Designing a nanobody against Cmr5

An arginine on a helix of the bacterial protein Cmr5, part of the type III-B CRISPR system, offers a binder a positive charge, hydrogen-bond donors and a long flank to lean on. Nearby lie a leucine and two tyrosines. Our binder is a 123-residue nanobody.

Here is the target: MNVETKCAHYGSRIVDQAADRKKVETVTRNSLGVLREQGIFAFYLYLQYRSKEGGSLVWQQVKALWRDQEVGPLMSGGGNDRQQVIALTKDLNDLLLARQVAERALIYALYGLRAGG

And here is our starting design: EVKLVESGGGLVQPGGSLRLSCAASGGPVSDYGMGWYRQTPGKQRDLVADITIEGNKNYGDSVKGRFTISRDNTKNTVYLQMNSLKPEDTAVYYCARLDVVTRGGRIIVGYYWGQGTQVTVSS

Folding the sequences together gives this model.
Amino acid sequence: MNVETKCAHYGSRIVDQAADRKKVETVTRNSLGVLREQGIFAFYLYLQYRSKEGGSLVWQQVKALWRDQEVGPLMSGGGNDRQQVIALTKDLNDLLLARQVAERALIYALYGLRAGG
Amino acid sequence: EVKLVESGGGLVQPGGSLRLSCAASGGPVSDYGMGWYRQTPGKQRDLVADITIEGNKNYGDSVKGRFTISRDNTKNTVYLQMNSLKPEDTAVYYCARLDVVTRGGRIIVGYYWGQGTQVTVSS
């Protein structure tokens, strides 16, 4: 219920905080494709690879979404981001929900980034 | 063509040190995430250390404080300094380069792997 509102919220933060809309739109679109075709770990790696082109912004908002108490939290343990993403893949239900909410937030972000142009 | 060639492995006593080298071709190591993984028979490859394009370093829990990753951009080489070696560090060590490629209009994220170098820590 509040999950859809949270997806919209973190997606809009990507739009609001984008310094270079074109670069952030490109990274958001490409990372969505990676998430859908290769999964969460590849998605994380892609965002780190593009960190200076908007990847770090997208990653921080998706991480905040997964840490949000009304979404789960899906990500709440210790360790670095890499370790946390690997831990997320160990429970199928958590993995599926994490993927769904990240996809939803990225879609909201894309709509906002394109509407601004 | 991407090539990663590991060297510096060998037999060493517990408490000893080794320095692994990964000579890279097919692009500057400074343009990619680079890393070291290790594998024992019958197990998956485990992260030992990696270094991001920005120079941020990340280590597996069991090697933190004992191993150091670095790179030399002029030699296009990545290093793993391994100190205070333990029998549990015995493994084949692989150099890895994180690559992001376009294939058929899609973004593919994956690793290139070297052939590996054996490290054996034994009394």

All the structures and binding effects you will meet are computed predictions, not measurements. Numbering runs sequentially along each chain, without an antibody scheme.

At the start, the binder's Tyr37, Leu47, Asp50 and Tyr111 surround that arginine, target Arg82. From the CDR3 loop, Leu98, Val100, Ile107 and Val109 cover a hydrophobic patch formed by target Val34, Leu45, Tyr46 and Tyr49. Every swap is in the binder, and each mutant is built on the best design so far, our baseline.

Once Val100Leu/Tyr111Val is adopted, the binder is predicted to hold the target more loosely. Val100 had rested on target Tyr46 and Tyr49, while Tyr111 touched Leu45 and hydrogen-bonded to Arg82. The mutant has no reliable pose, so crowding by leucine and lost reach with valine are only possibilities.

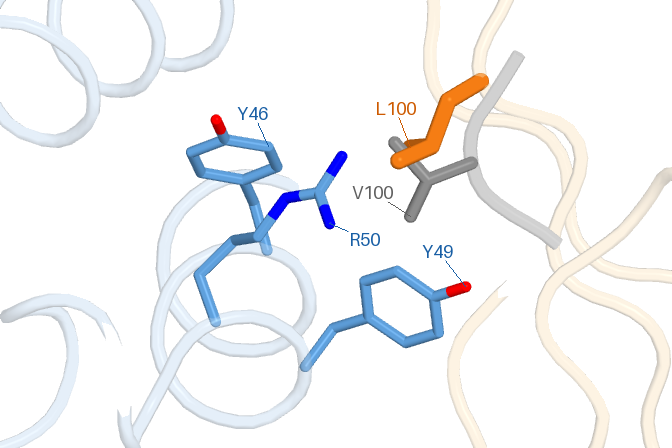
Val100Leu beside target Tyr46, Tyr49 and Arg50, with the old side chain gray, the new one orange and the target's residues blue. Only one of the repeated predictions is pictured each time, with dashes for its possible hydrogen bonds; the discussion ignores those that don't recur across predictions.

Were the binder to take on Asn58Ile/Leu98Asp/Ile108Thr, we would expect a loss of binding. Asn58 and Ile108 only grazed the target, but Leu98 lay against its Leu45. Burying a charge there is plausibly costly, though no dependable structure emerges.

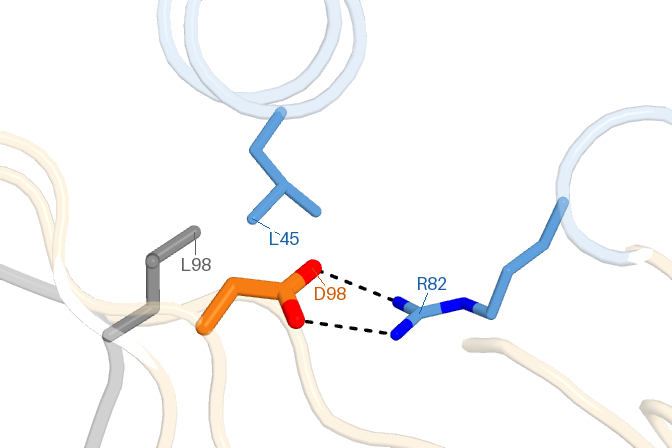
Leu98Asp with target Leu45 and Arg82.

Modelling Asp50Lys/Glu54Arg suggests poorer binding. Asp50 had formed a salt bridge with target Arg82, and Glu54 met Ser51 and Lys52. The new pose is uncertain, but positive charges may be repelled at both places.

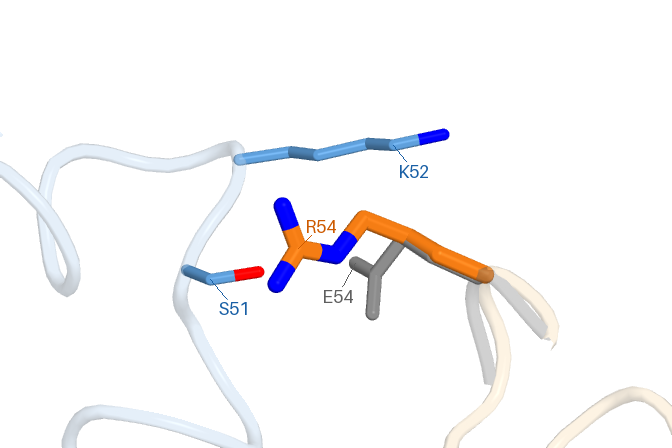
Glu54Arg, laid onto the baseline pose, with target Ser51 and Lys52.

Carrying Asp31Gly/Asn58Asp, the binder forms a stronger predicted interaction, and this becomes our baseline. Position 31 gives up a faint touch on target Tyr49, while Asp58 turns a marginal contact with Asn80 into a hydrogen bond. A carboxylate should suit that amide, though either swap could be responsible.

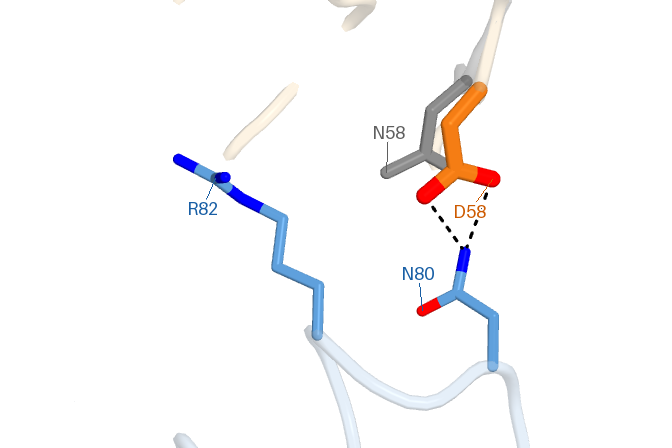
Asn58Asp with target Asn80 and Arg82.

With Pro28Thr/Asn56Ser/Val101Thr in place, modelled binding is about as before, so we keep the baseline. None of these positions steadily touches the target, before or after. Elsewhere, the salt bridge from Asp50 to target Arg82 disappears, hinting that it is dispensable.

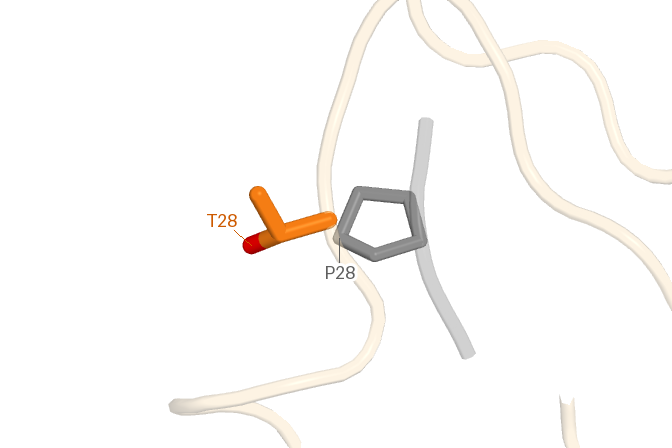
Pro28Thr, with no target residue close enough to draw.

Taking on Asp58Glu/Ile107Phe would bring a large predicted loss. Asp58 had bonded to target Asn80, and Ile107 fitted against Asn30, Val34 and Tyr46. A phenyl ring may be too bulky there, but without a trustworthy pose we cannot tell.

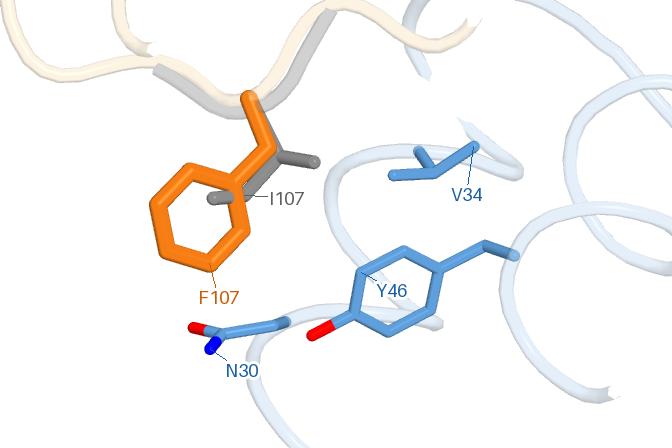
Ile107Phe with target Asn30, Val34 and Tyr46.

Modelling Asp50Gln/Tyr111Trp suggests far poorer binding. Both original residues made polar contacts with target Arg82, and the mutant cannot be placed with confidence. Glutamine removes a complementary charge, and tryptophan may not fit where tyrosine met Leu45.

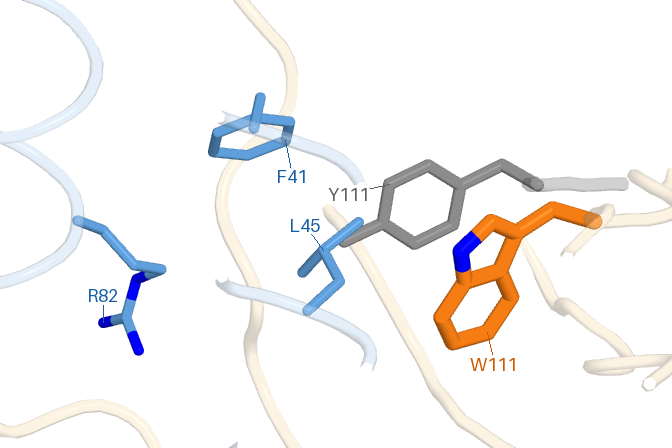
Tyr111Trp with target Phe41, Leu45 and Arg82.

Carrying Pro28Thr/Asn56Ser/Asp99Ser, the binder forms a far stronger computed interaction, and we keep all three swaps. None makes steady target contact, before or after. Yet binder Tyr32 and Leu98 now settle against target Tyr49, while Ile53 eases off that ring and Glu54 off target Lys52. The first two swaps appeared in the neutral mutant, so Asp99Ser, perhaps reshaping CDR3, is a candidate explanation, though it is never tested alone.

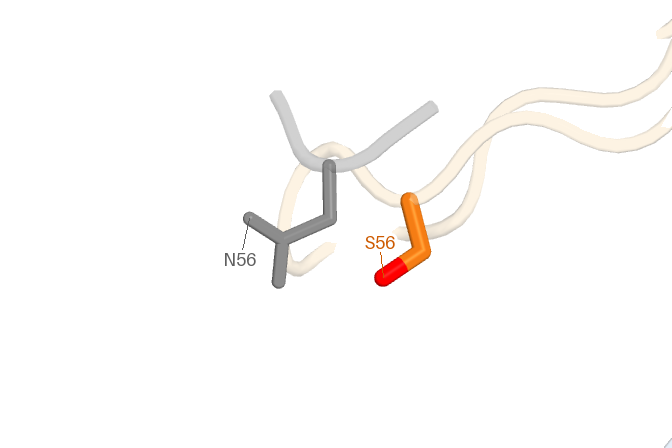
Asn56Ser, with no target residue close enough to draw.

Once Arg106Thr/Tyr111Val is introduced, predicted binding is much looser. Arg106 had paired with target Glu37, and Tyr111 covered Leu45. We have no reliable pose, but valine at 111 has now featured in two losses, perhaps because it is too short.

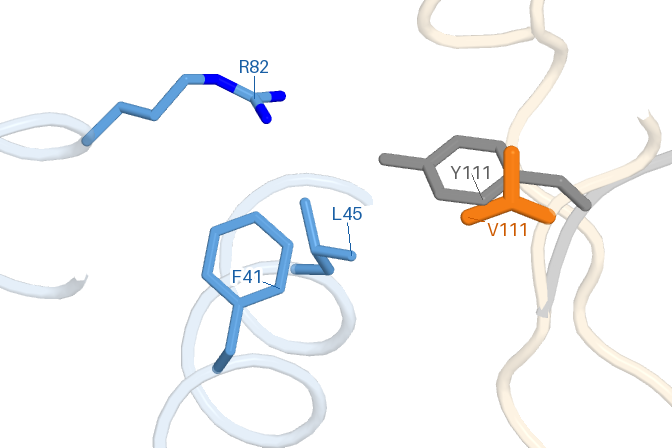
Tyr111Val with target Phe41, Leu45 and Arg82.

Were the binder to take on Tyr32Thr/Asp58Glu/Ile108Leu, we would expect weaker binding. Thr32 scarcely reaches target Tyr49, and position 108 still only brushes Gln38. Glu58 trades the Asn80 hydrogen bond for packing and a salt bridge to Arg82, and binder Tyr111 regains a hydrogen bond to that arginine. These gains apparently fail to repay what is lost.

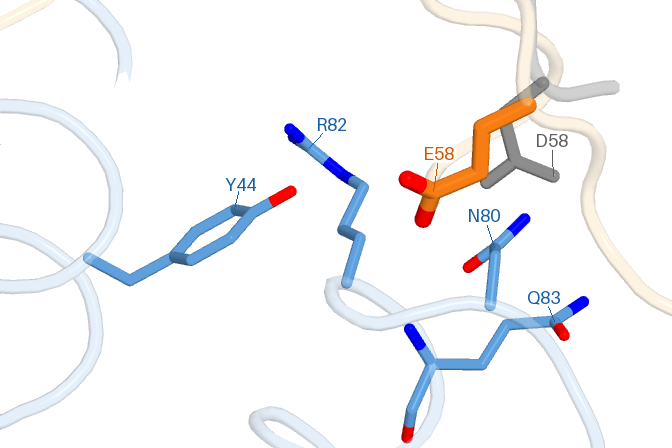
Asp58Glu with target Tyr44, Asn80, Arg82 and Gln83.

The calculation for Tyr32His/Glu54Asp/Asp58Asn suggests far poorer binding. His32 loses target Tyr49, and the shorter Asp54 loses Ser51. Asn58 keeps the bond to Asn80 and leans on Arg82, but carries no charge. Each swap looks conservative, yet exact reach seems to matter.

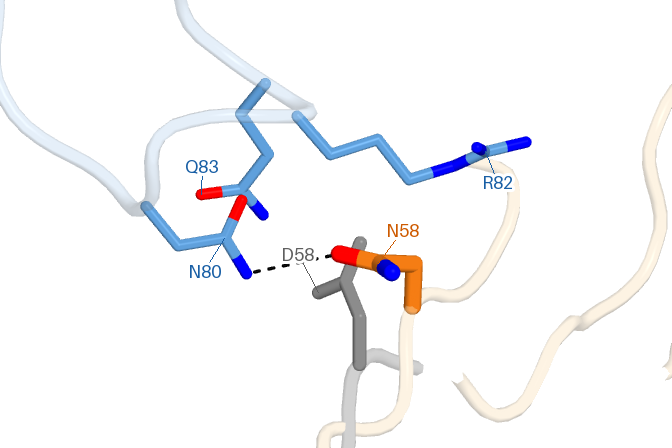
Asp58Asn with target Asn80, Arg82 and Gln83.

Carrying Ile53Asn/Arg106Tyr, the binder forms a stronger predicted interaction, giving us a new baseline. Ile53 had only skimmed target Gln48 and Ser51, whereas the amide of Asn53 hydrogen-bonds to the backbone of Tyr49. Tyr106 gives up the salt bridge and hardly meets target Glu37, so that charge pair appears unnecessary.

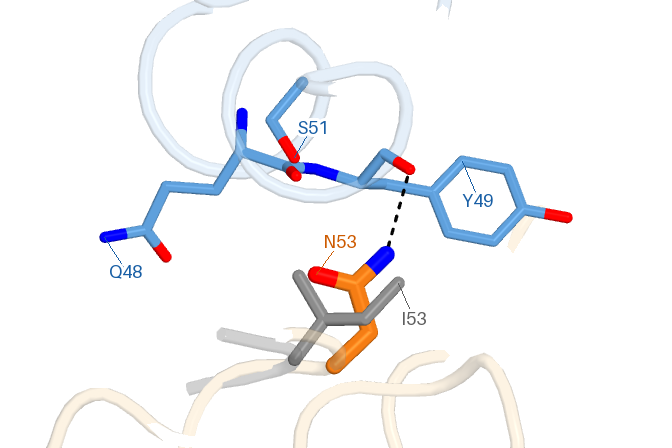
Ile53Asn with target Gln48, Tyr49 and Ser51.

With Gly31Asp/Thr52Glu in place, the binder is predicted to bind more loosely. Position 31 still grazes target Tyr49. Position 52 goes from brushing Gln48 to a salt bridge with Arg82, and binder Asp58 adds packing against Asn80. The contacts do not explain this loss.

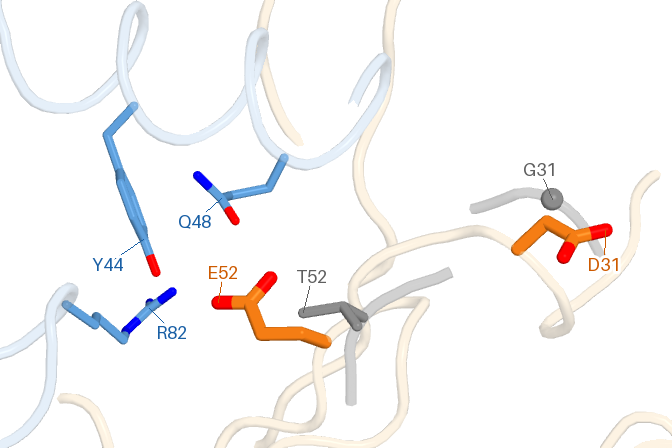
Thr52Glu and Gly31Asp with target Tyr44, Gln48 and Arg82.

Taking on Thr52Gln/Tyr111His would mean a large computed loss. Position 52 stays marginal at target Gln48, while His111 only skims Phe41 and Leu45. Hydrogen bonds from binder Asn53, Glu54 and Asp58 all vanish, which suggests that CDR2 has shifted.

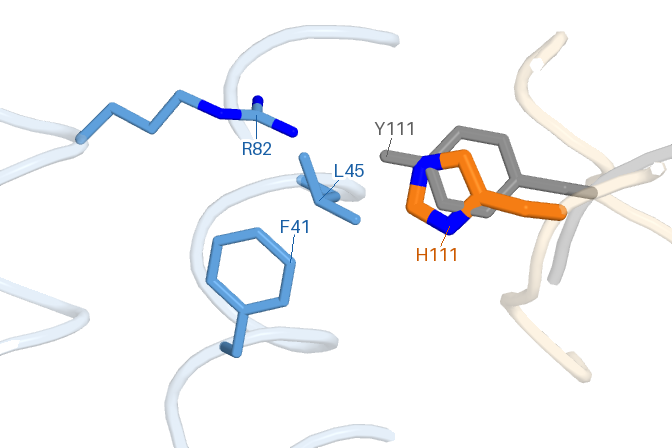
Tyr111His with target Phe41, Leu45 and Arg82.

Modelling Glu54Asp/Leu98Trp points to far poorer binding. Glu54 had reached target Ser51 and Lys52, and Leu98 nestled against Leu45 and Tyr49. No convincing pose emerges, but aspartate may again fall short, and tryptophan may overfill the space.

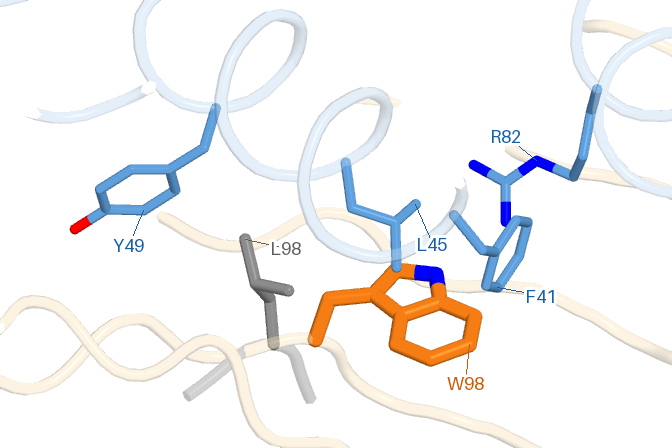
Leu98Trp with target Phe41, Leu45, Tyr49 and Arg82.

Carrying Tyr59Ala/Tyr106Ile, the binder forms a weaker predicted interaction than the baseline. Position 59 keeps its faint contact with target Gln83, while 106 leaves Glu37 altogether. Binder Tyr37 also loses its hydrogen bond to Arg82, so the cost may be indirect.

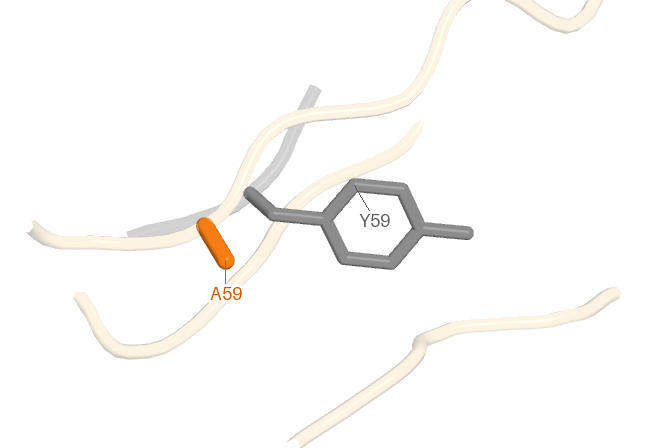
Tyr59Ala, with no target residue close enough to draw.

Once Asp58Tyr/Val109Ala/Tyr111Gln is introduced, expected binding is much looser. Val109 had touched target Val34, Ala42, Leu45 and Tyr46, with Tyr111 also on Leu45 and Asp58 bonded to Asn80. The pose is unresolved, but the swaps probably thin the hydrophobic contact and disturb its polar rim.

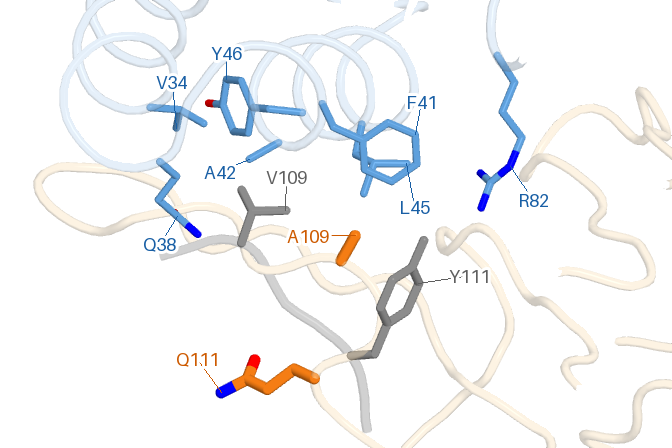
Val109Ala and Tyr111Gln, laid onto the baseline pose, with target residues including Val34, Ala42, Leu45, Tyr46 and Arg82.

Our best design therefore carries Pro28Thr/Asp31Gly/Ile53Asn/Asn56Ser/Asn58Asp/Asp99Ser/Arg106Tyr. It has a confidently modelled interface and is predicted to bind far better than the start.

Here is its sequence: EVKLVESGGGLVQPGGSLRLSCAASGGTVSGYGMGWYRQTPGKQRDLVADITNEGSKDYGDSVKGRFTISRDNTKNTVYLQMNSLKPEDTAVYYCARLSVVTRGGYIIVGYYWGQGTQVTVSS

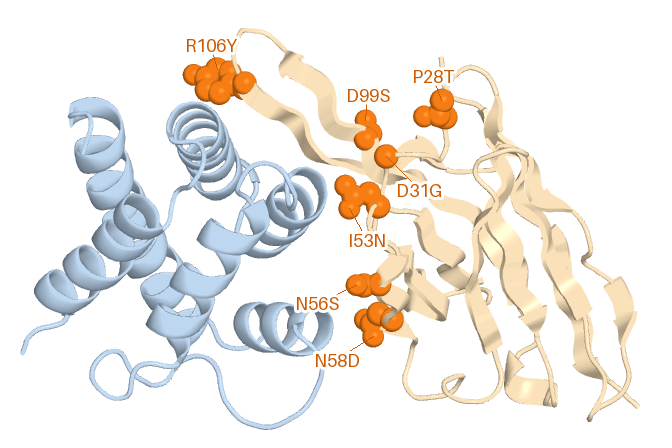
The final complex, with the target pale blue, the binder pale orange and side chains that differ from the start as orange spheres.

So what does Cmr5 want? Over its hydrophobic patch, the predictions favor medium-sized aliphatic side chains, the binder's Leu98, Val100, Ile107 and Val109, flanked by Tyr32 and Tyr111. In CDR2 they favor polar groups of suitable reach: Asn53 for the backbone of target Tyr49, Glu54 for Ser51 and Asp58 for Asn80. Framework Tyr37 and Leu47 hold target Arg82, and serine at binder position 99 may help indirectly.

Because the swaps come in groups, the warnings are inferences. The predictions disfavor charge or extra bulk in the hydrophobic center, replacing either flanking tyrosine, shortening Glu54, lengthening Asp58, and positive charges facing target Arg82 and Lys52. Nor do they reward simply adding salt bridges, since both mutants that gain one to Arg82 are predicted to bind less well.